# Minibinder variants against a predicted lactoylglutathione lyase

The target was a predicted lactoylglutathione lyase from Actinomycetes, possibly a single domain of it. Its site consisted of two stretches of β-strand and their flanking loops.

Target sequence: MTLENMIDHITLQVSDVRASRAFYERLLAPCGTQVVAEDGDTVGLGRGEKADIWIIPAEGRTDRELHVAFGADSRDHVDQVHRTAVEMGVDVLGEPALLPQYEPGYYACYVRDPDGHNIEVVARTI

Starting 64-residue binder: GFIEIPITPDEVRVRSDNYDATVPDDDGDVVVEIVRDSEDYLTVYFYDGEDSKVPVLEIHIRLN

Structure prediction before any mutation:
Amino acid sequence: MTLENMIDHITLQVSDVRASRAFYERLLAPCGTQVVAEDGDTVGLGRGEKADIWIIPAEGRTDRELHVAFGADSRDHVDQVHRTAVEMGVDVLGEPALLPQYEPGYYACYVRDPDGHNIEVVARTI
Amino acid sequence: GFIEIPITPDEVRVRSDNYDATVPDDDGDVVVEIVRDSEDYLTVYFYDGEDSKVPVLEIHIRLN
């Protein structure tokens, strides 16, 4: 029996929940991400029945740049995320590329979200 | 899989197979709180300053 520790979900404070929902829902759609839960001003997005990320209204400043990386099942999904980002007109911080300095097969792109966060989408394929 | 929480003077990371997050702290204003919610759950809270009541980022970790 293998012990498995994993990130179950994250909660991210954002300045405009509607803007961030639209951003993440569209950007991550190639990976199968969709809105799966809503609770007042709070929105949950995920690839299954359960939210992987909750977006909540900020109570204070949102200008600290965070870096968050989302997993993708394939390099093709990373490419599709990038194409979607270009179509959305958002700032692309890094086009899809192999980054073997992190690990073999590491393939990722980087985009800026509405609050200026550095969002990575990465495939760690076989 | 493994969860790693590397801490340096300039940042705190939470790394796993499916997510990776970095919170820069070069200004020294980030407060990190780690809470063992249960035998099966641990939460990492990041606050932007000691006066903040709502975390800017929460990482919810399932332990097995």

Nothing was tested at the bench: all structures and effects on binding were a model's predictions. Each variant was made from the template, meaning the best design so far, and compared with it. Mutations were always in the binder.

## The paired strands and chain ends

Binder strand 2 began paired with target His67 and Ala69, and strand 5 ran along target Met6 to Gln13.

Tyr19Met replaced a strand 2 ring that rested against target Ile7 and Phe70. The model rated this variant far more likely to bind, and it became the template. Methionine kept both contacts and also reached target Ile10, while binder Val14 and Asn18 gained contact with target Ile7 and Met6, respectively. A flexible nonpolar chain probably fitted this hydrophobic patch better than a rigid ring.

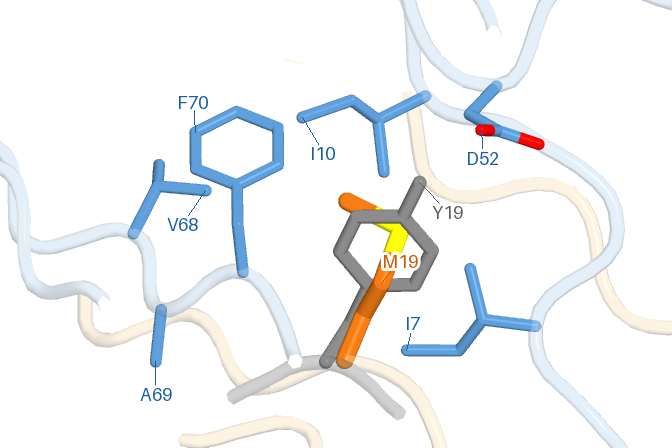
Tyr19Met, with the old side chain gray, the new one orange and target residues, including Ile7, Ile10 and Phe70, blue. Here and below, any dashes link polar atoms that lie close in one sampled model; the description keeps to bonds found in a majority of the models.

In strand 5, Glu58Tyr changed a residue that lay against target Thr11 and paired with its backbone. Predicted binding became far less likely. The variant could not be placed reliably, perhaps because a bulky ring disturbed the strand pairing.

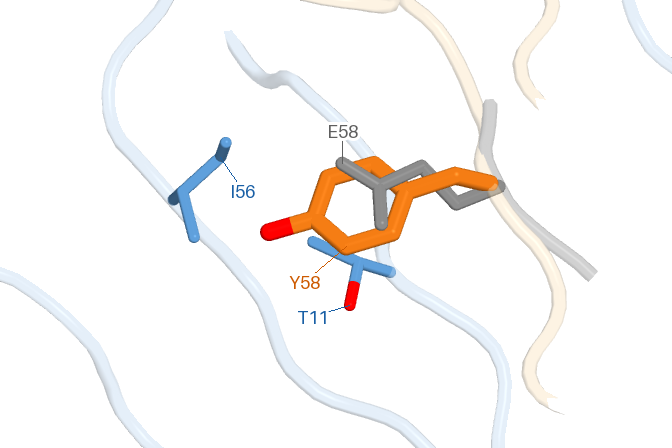
Glu58Tyr beside target Thr11 and Ile56.

Gly1His and Asp20Ile came together. The terminal glycine's backbone had hydrogen-bonded to target Glu4, and that of Asp20, in strand 2, to target Ala69. By the model, the pair was far less likely to bind. No dependable binding arrangement emerged, and the blame could not be divided.

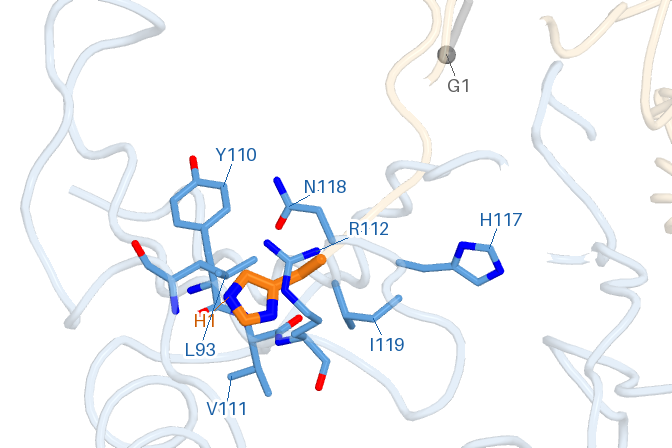
Gly1His overlaid on the template's pose, with target residues including Tyr110, Arg112 and His117.

Phe2Val altered a loop residue that grazed target Asn5, and Ile59Leu a strand 5 residue seated against target Ile7 and Ile10. This variant was computed to be much less likely to bind. Val2 made no stable contact and Leu59 kept only target Ile10, although binder Asp20 gained a salt bridge to target Arg124. Either the missing ring or the shifted side-chain branch could have been responsible.

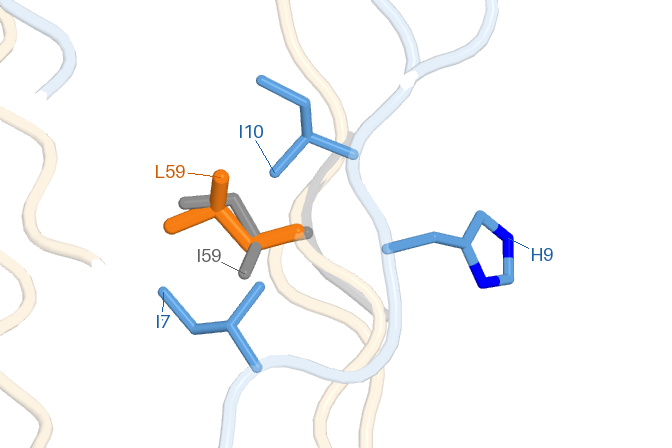
Ile59Leu with target Ile7, His9 and Ile10.

Ser16Trp enlarged a loop residue touching target Ile7, while Asn64Gln lengthened the terminal residue, which met target Leu3 and made a backbone hydrogen bond to target Asn5. The modelled chance of binding fell steeply. The binder's position became uncertain; crowding by tryptophan was plausible, but it was not tested alone.

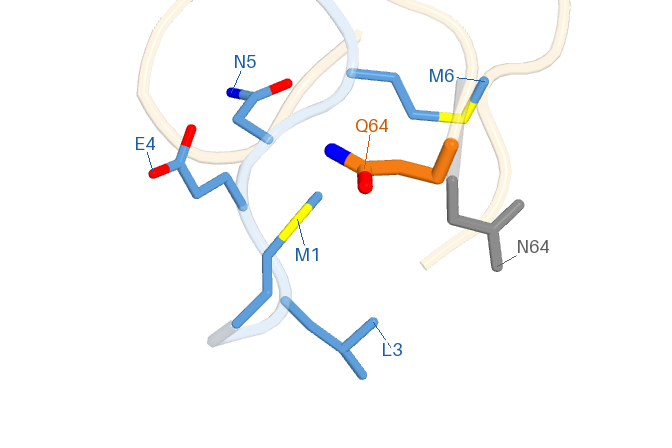
Asn64Gln near target Leu3, Glu4 and Asn5.

Ile3Leu, in the loop against target Asn5 and Met6, was combined with Glu58Gly, opposite target Thr11. The model judged binding far less likely. Leu3 retained only target Met6, and Gly58 kept its backbone pairing but no longer packed against target Thr11. Binder Val14 also lost target Ile7, and new contacts from binder Asp20 and His60 did not compensate. Glycine may have loosened the strand, though either mutation could have contributed.

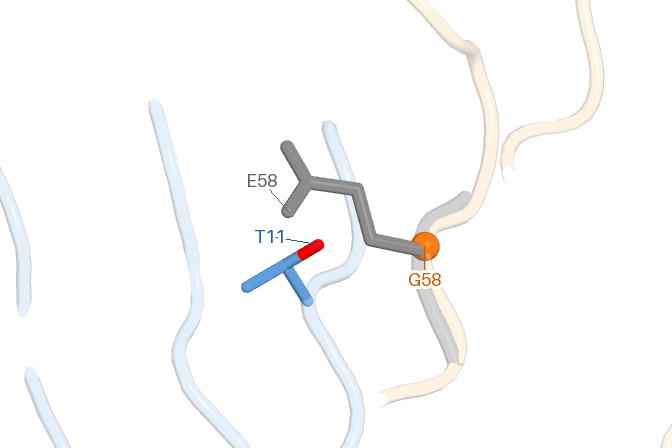
Glu58Gly opposite target Thr11.

Met19Ile and Val23Ala both lay in strand 2, where methionine touched target Ile7, Ile10 and Phe70, and valine touched target Leu66. Together they made binding much less likely in the model. No trustworthy complex was predicted. Both replacements had shorter reach and may have left hydrophobic surface uncovered.

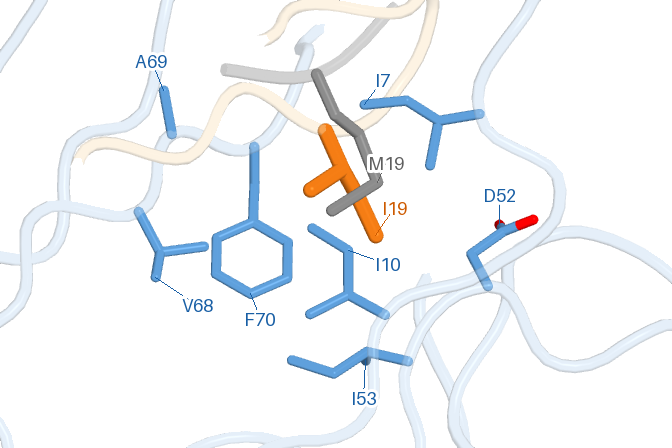
Met19Ile among target Ile7, Ile10, Val68 and Phe70.

Leu57Gln changed a strand 5 contact with target Ile10, and Asn64Tyr the terminus beside target Leu3 and Asn5. This variant was predicted to be far less likely to bind. Its placement was unresolved. A polar amide would be expected to suit the target's isoleucine poorly, but the tyrosine might also have interfered.

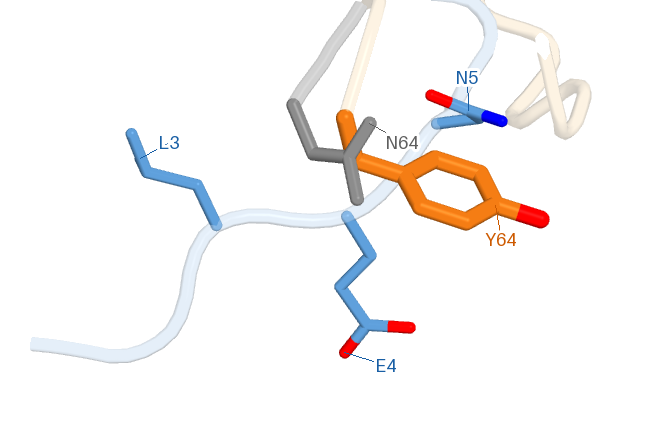
Asn64Tyr overlaid on the template's pose, near target Leu3, Glu4 and Asn5.

Phe2Lys, made alone, replaced the ring that brushed target Asn5. Binding was far less likely, by the model. Lys2 held no consistent target contact, and binder Gly1 lost its hydrogen bond to target Glu4. Such small changes hardly explained the drop, so the ring may have supported the binder's own structure.

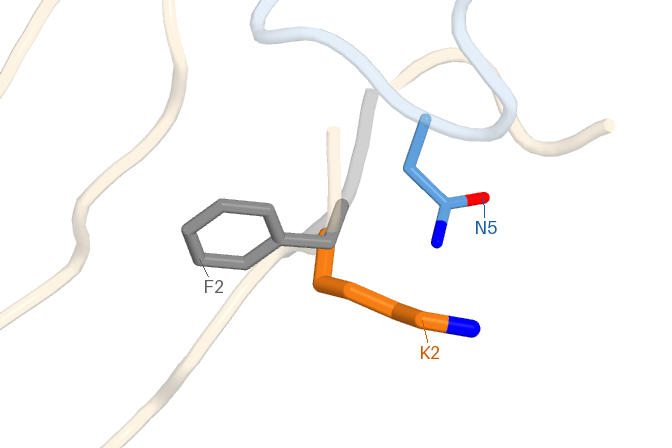
Phe2Lys beside target Asn5.

## Polar positions along the strands and loops

Asp25Ser changed a loop residue at the fringe of target Arg64, and Arg62Asp reversed the charge of a strand 5 residue paired with target Met6. The model found the combination much less likely to bind. Both contacts survived, but Asp62 sat near target Asp8, suggesting repulsion between the acids. Elsewhere, binder Asp29 replaced Asp27 in a salt bridge to target Arg64, and binder Gly1 and Val14 lost contacts.

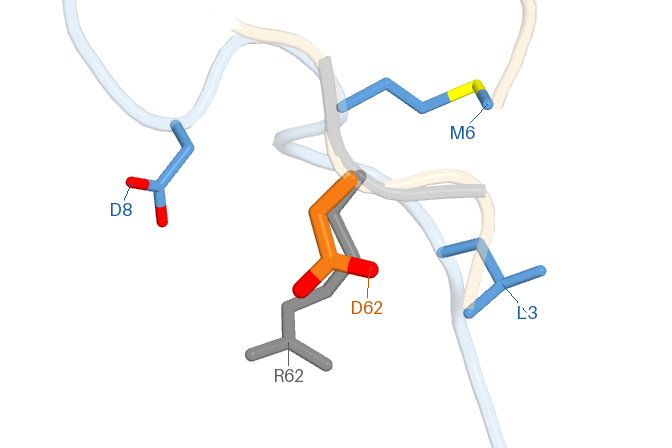
Arg62Asp with target Leu3, Met6 and Asp8.

Asp20Phe was a single mutation at the residue paired with the backbone of target Ala69. It left the binder far less likely to bind, according to the model. There was no reliable structure to inspect. Backbone pairing alone did not explain the loss; the acid may have been useful near target Arg124, which it had bridged in two earlier variants.

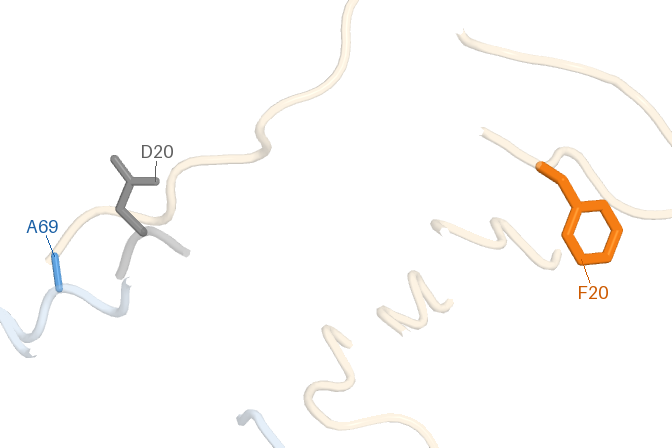
Asp20Phe overlaid on the template's pose, opposite target Ala69.

Asp20Arg, again opposite target Ala69, accompanied His60Lys in strand 5. The histidine had paired with the backbone of target Asp8 and His9 and leaned against the latter. The predicted likelihood of binding dropped sharply. The model settled on no clear arrangement, consistent with a preference for aspartate at binder position 20, although lysine's share was unknown.

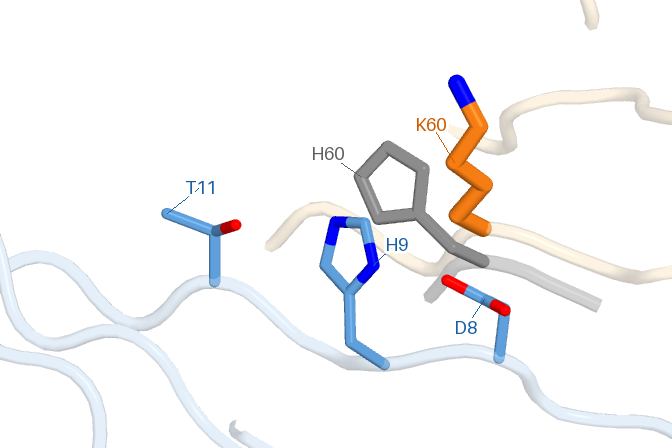
His60Lys near target Asp8, His9 and Thr11.

Asn18Ser shortened a loop residue that touched target Met6 and hydrogen-bonded to the backbone of target Ile7. With it, Pro24Val replaced a strand 2 residue nestled against target Arg64, Glu65 and Leu66. Binding was computed to be far less likely. The resulting geometry was uncertain, and either asparagine's reach or proline's rigidity may have been missed.

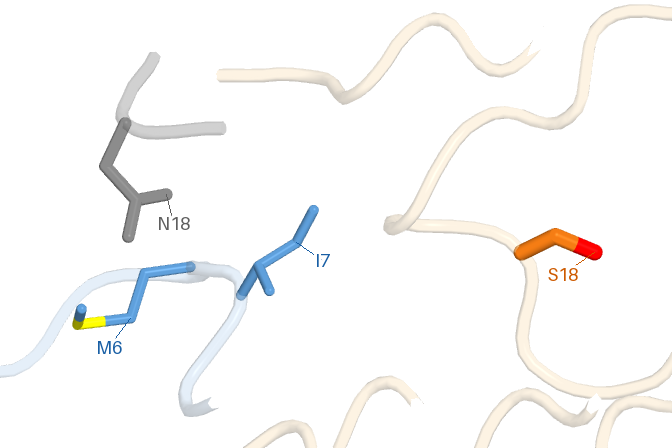
Asn18Ser overlaid on the template's pose, beside target Met6 and Ile7.

## The surface from target Arg64 to Val68

Asp29Glu extended a loop residue that skimmed target Arg64, and Val56Phe enlarged a strand 5 residue paired with target Gln13. The variant was more likely to bind, by the model, and both mutations entered the template. Glu29 remained peripheral, whereas Phe56 kept the pairing and spread against target Gln13, Arg64 and Leu66. Binder Val54 lost its packing with target Gln13, and a close approach between binder Asp48 and target Asp63 disappeared. The ring's added coverage was a plausible cause, though it was not isolated.

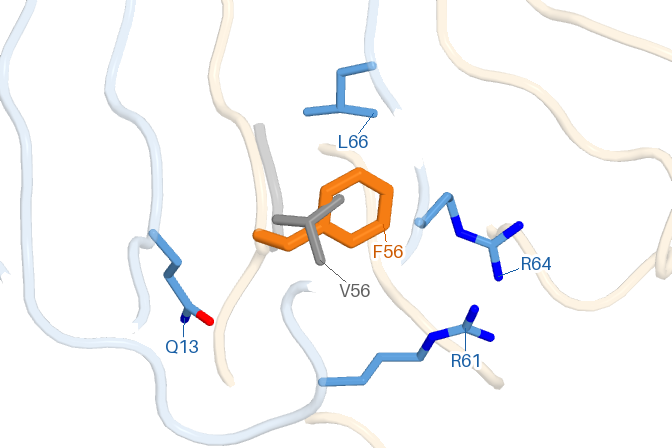
Val56Phe among target Gln13, Arg61, Arg64 and Leu66.

Ala21Val changed a strand 2 residue in faint contact with target His67 and Val68, and Val30Leu a strand 3 residue against target Arg64. The model considered binding more likely, so both were carried forward. Val21 and binder Met19 now pressed against target Val68, while Leu30 stayed on target Arg64. Fuller hydrophobic packing may have outweighed the loss of contacts from binder Asp17 to target Arg124 and binder Phe56 to target Leu66.

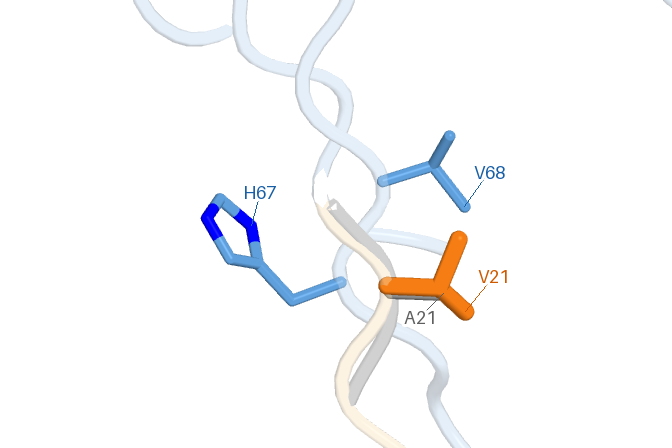
Ala21Val beside target His67 and Val68.

## The target's N-terminal loop

Phe2Tyr and Asn64Thr altered the binder's ends, where phenylalanine grazed target Asn5 and asparagine met target Leu3 and Asn5. Predicted binding was about as likely as before, and the template was retained. Tyr2 remained a glancing contact. Thr64 kept the earlier contacts and added a hydrogen bond to the backbone of target Leu3, possibly of little value in competition with water.

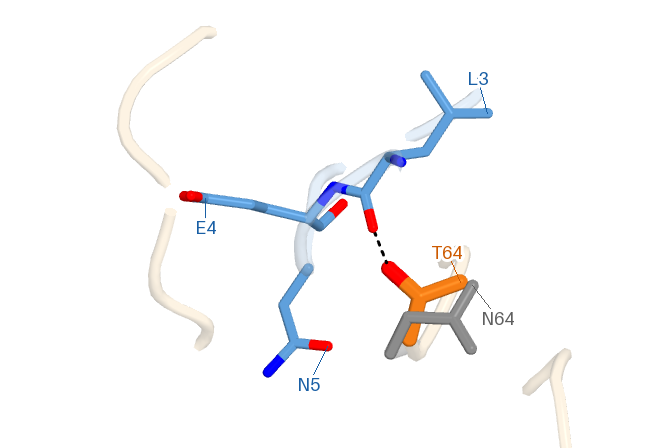
Asn64Thr with target Leu3, Glu4 and Asn5.

Phe2Tyr was also made alone, at the same light contact with target Asn5. The model found it about equally likely to bind, and it was not adopted. The contact was unchanged. Together with the valine and lysine variants, this suggested that an aromatic ring mattered here.

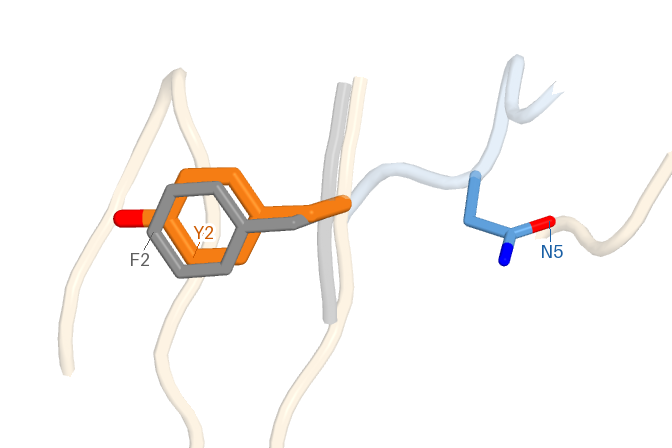
Phe2Tyr beside target Asn5.

## The interface as a whole

The best design carried Tyr19Met, Ala21Val, Asp29Glu, Val30Leu and Val56Phe. By the model, it was far more likely to bind than the start, and its interface was predicted with confidence.

Final sequence: GFIEIPITPDEVRVRSDNMDVTVPDDDGELVVEIVRDSEDYLTVYFYDGEDSKVPFLEIHIRLN

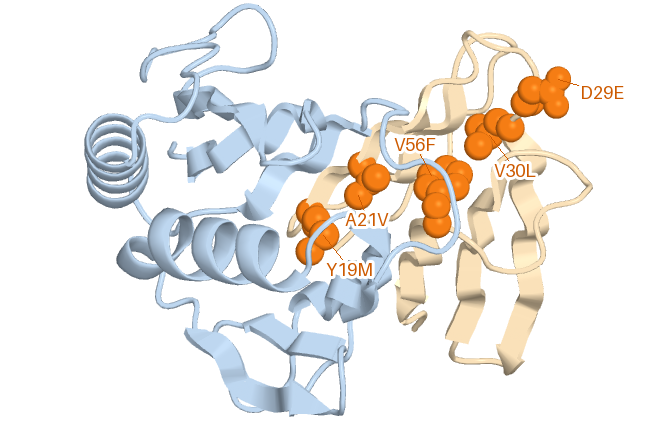
The final complex, with the target pale blue, the binder pale orange and side chains differing from the start as orange spheres.

The predictions favored backbone pairing through binder strands 2 and 5, reinforced by nonpolar side chains over target Ile7, Ile10, Leu66, Val68 and Phe70. The clearest gain came from flexible methionine at binder position 19. Valine at 21 and phenylalanine at 56 added packing, each within a favored pair of mutations. Binder Val23, Pro24, Leu57 and Ile59 supplied further nonpolar contact, while binder Asp27 and Asp48 complemented target Arg64.

The model also favored keeping aspartate at binder position 20, glutamate at 58 and an aromatic ring at 2. Single mutations argued against phenylalanine at 20, tyrosine at 58 and lysine at 2. Less directly, paired mutations argued against glycine in strand 5, shorter or polar residues at the hydrophobic contacts, and an acid beside target Asp8.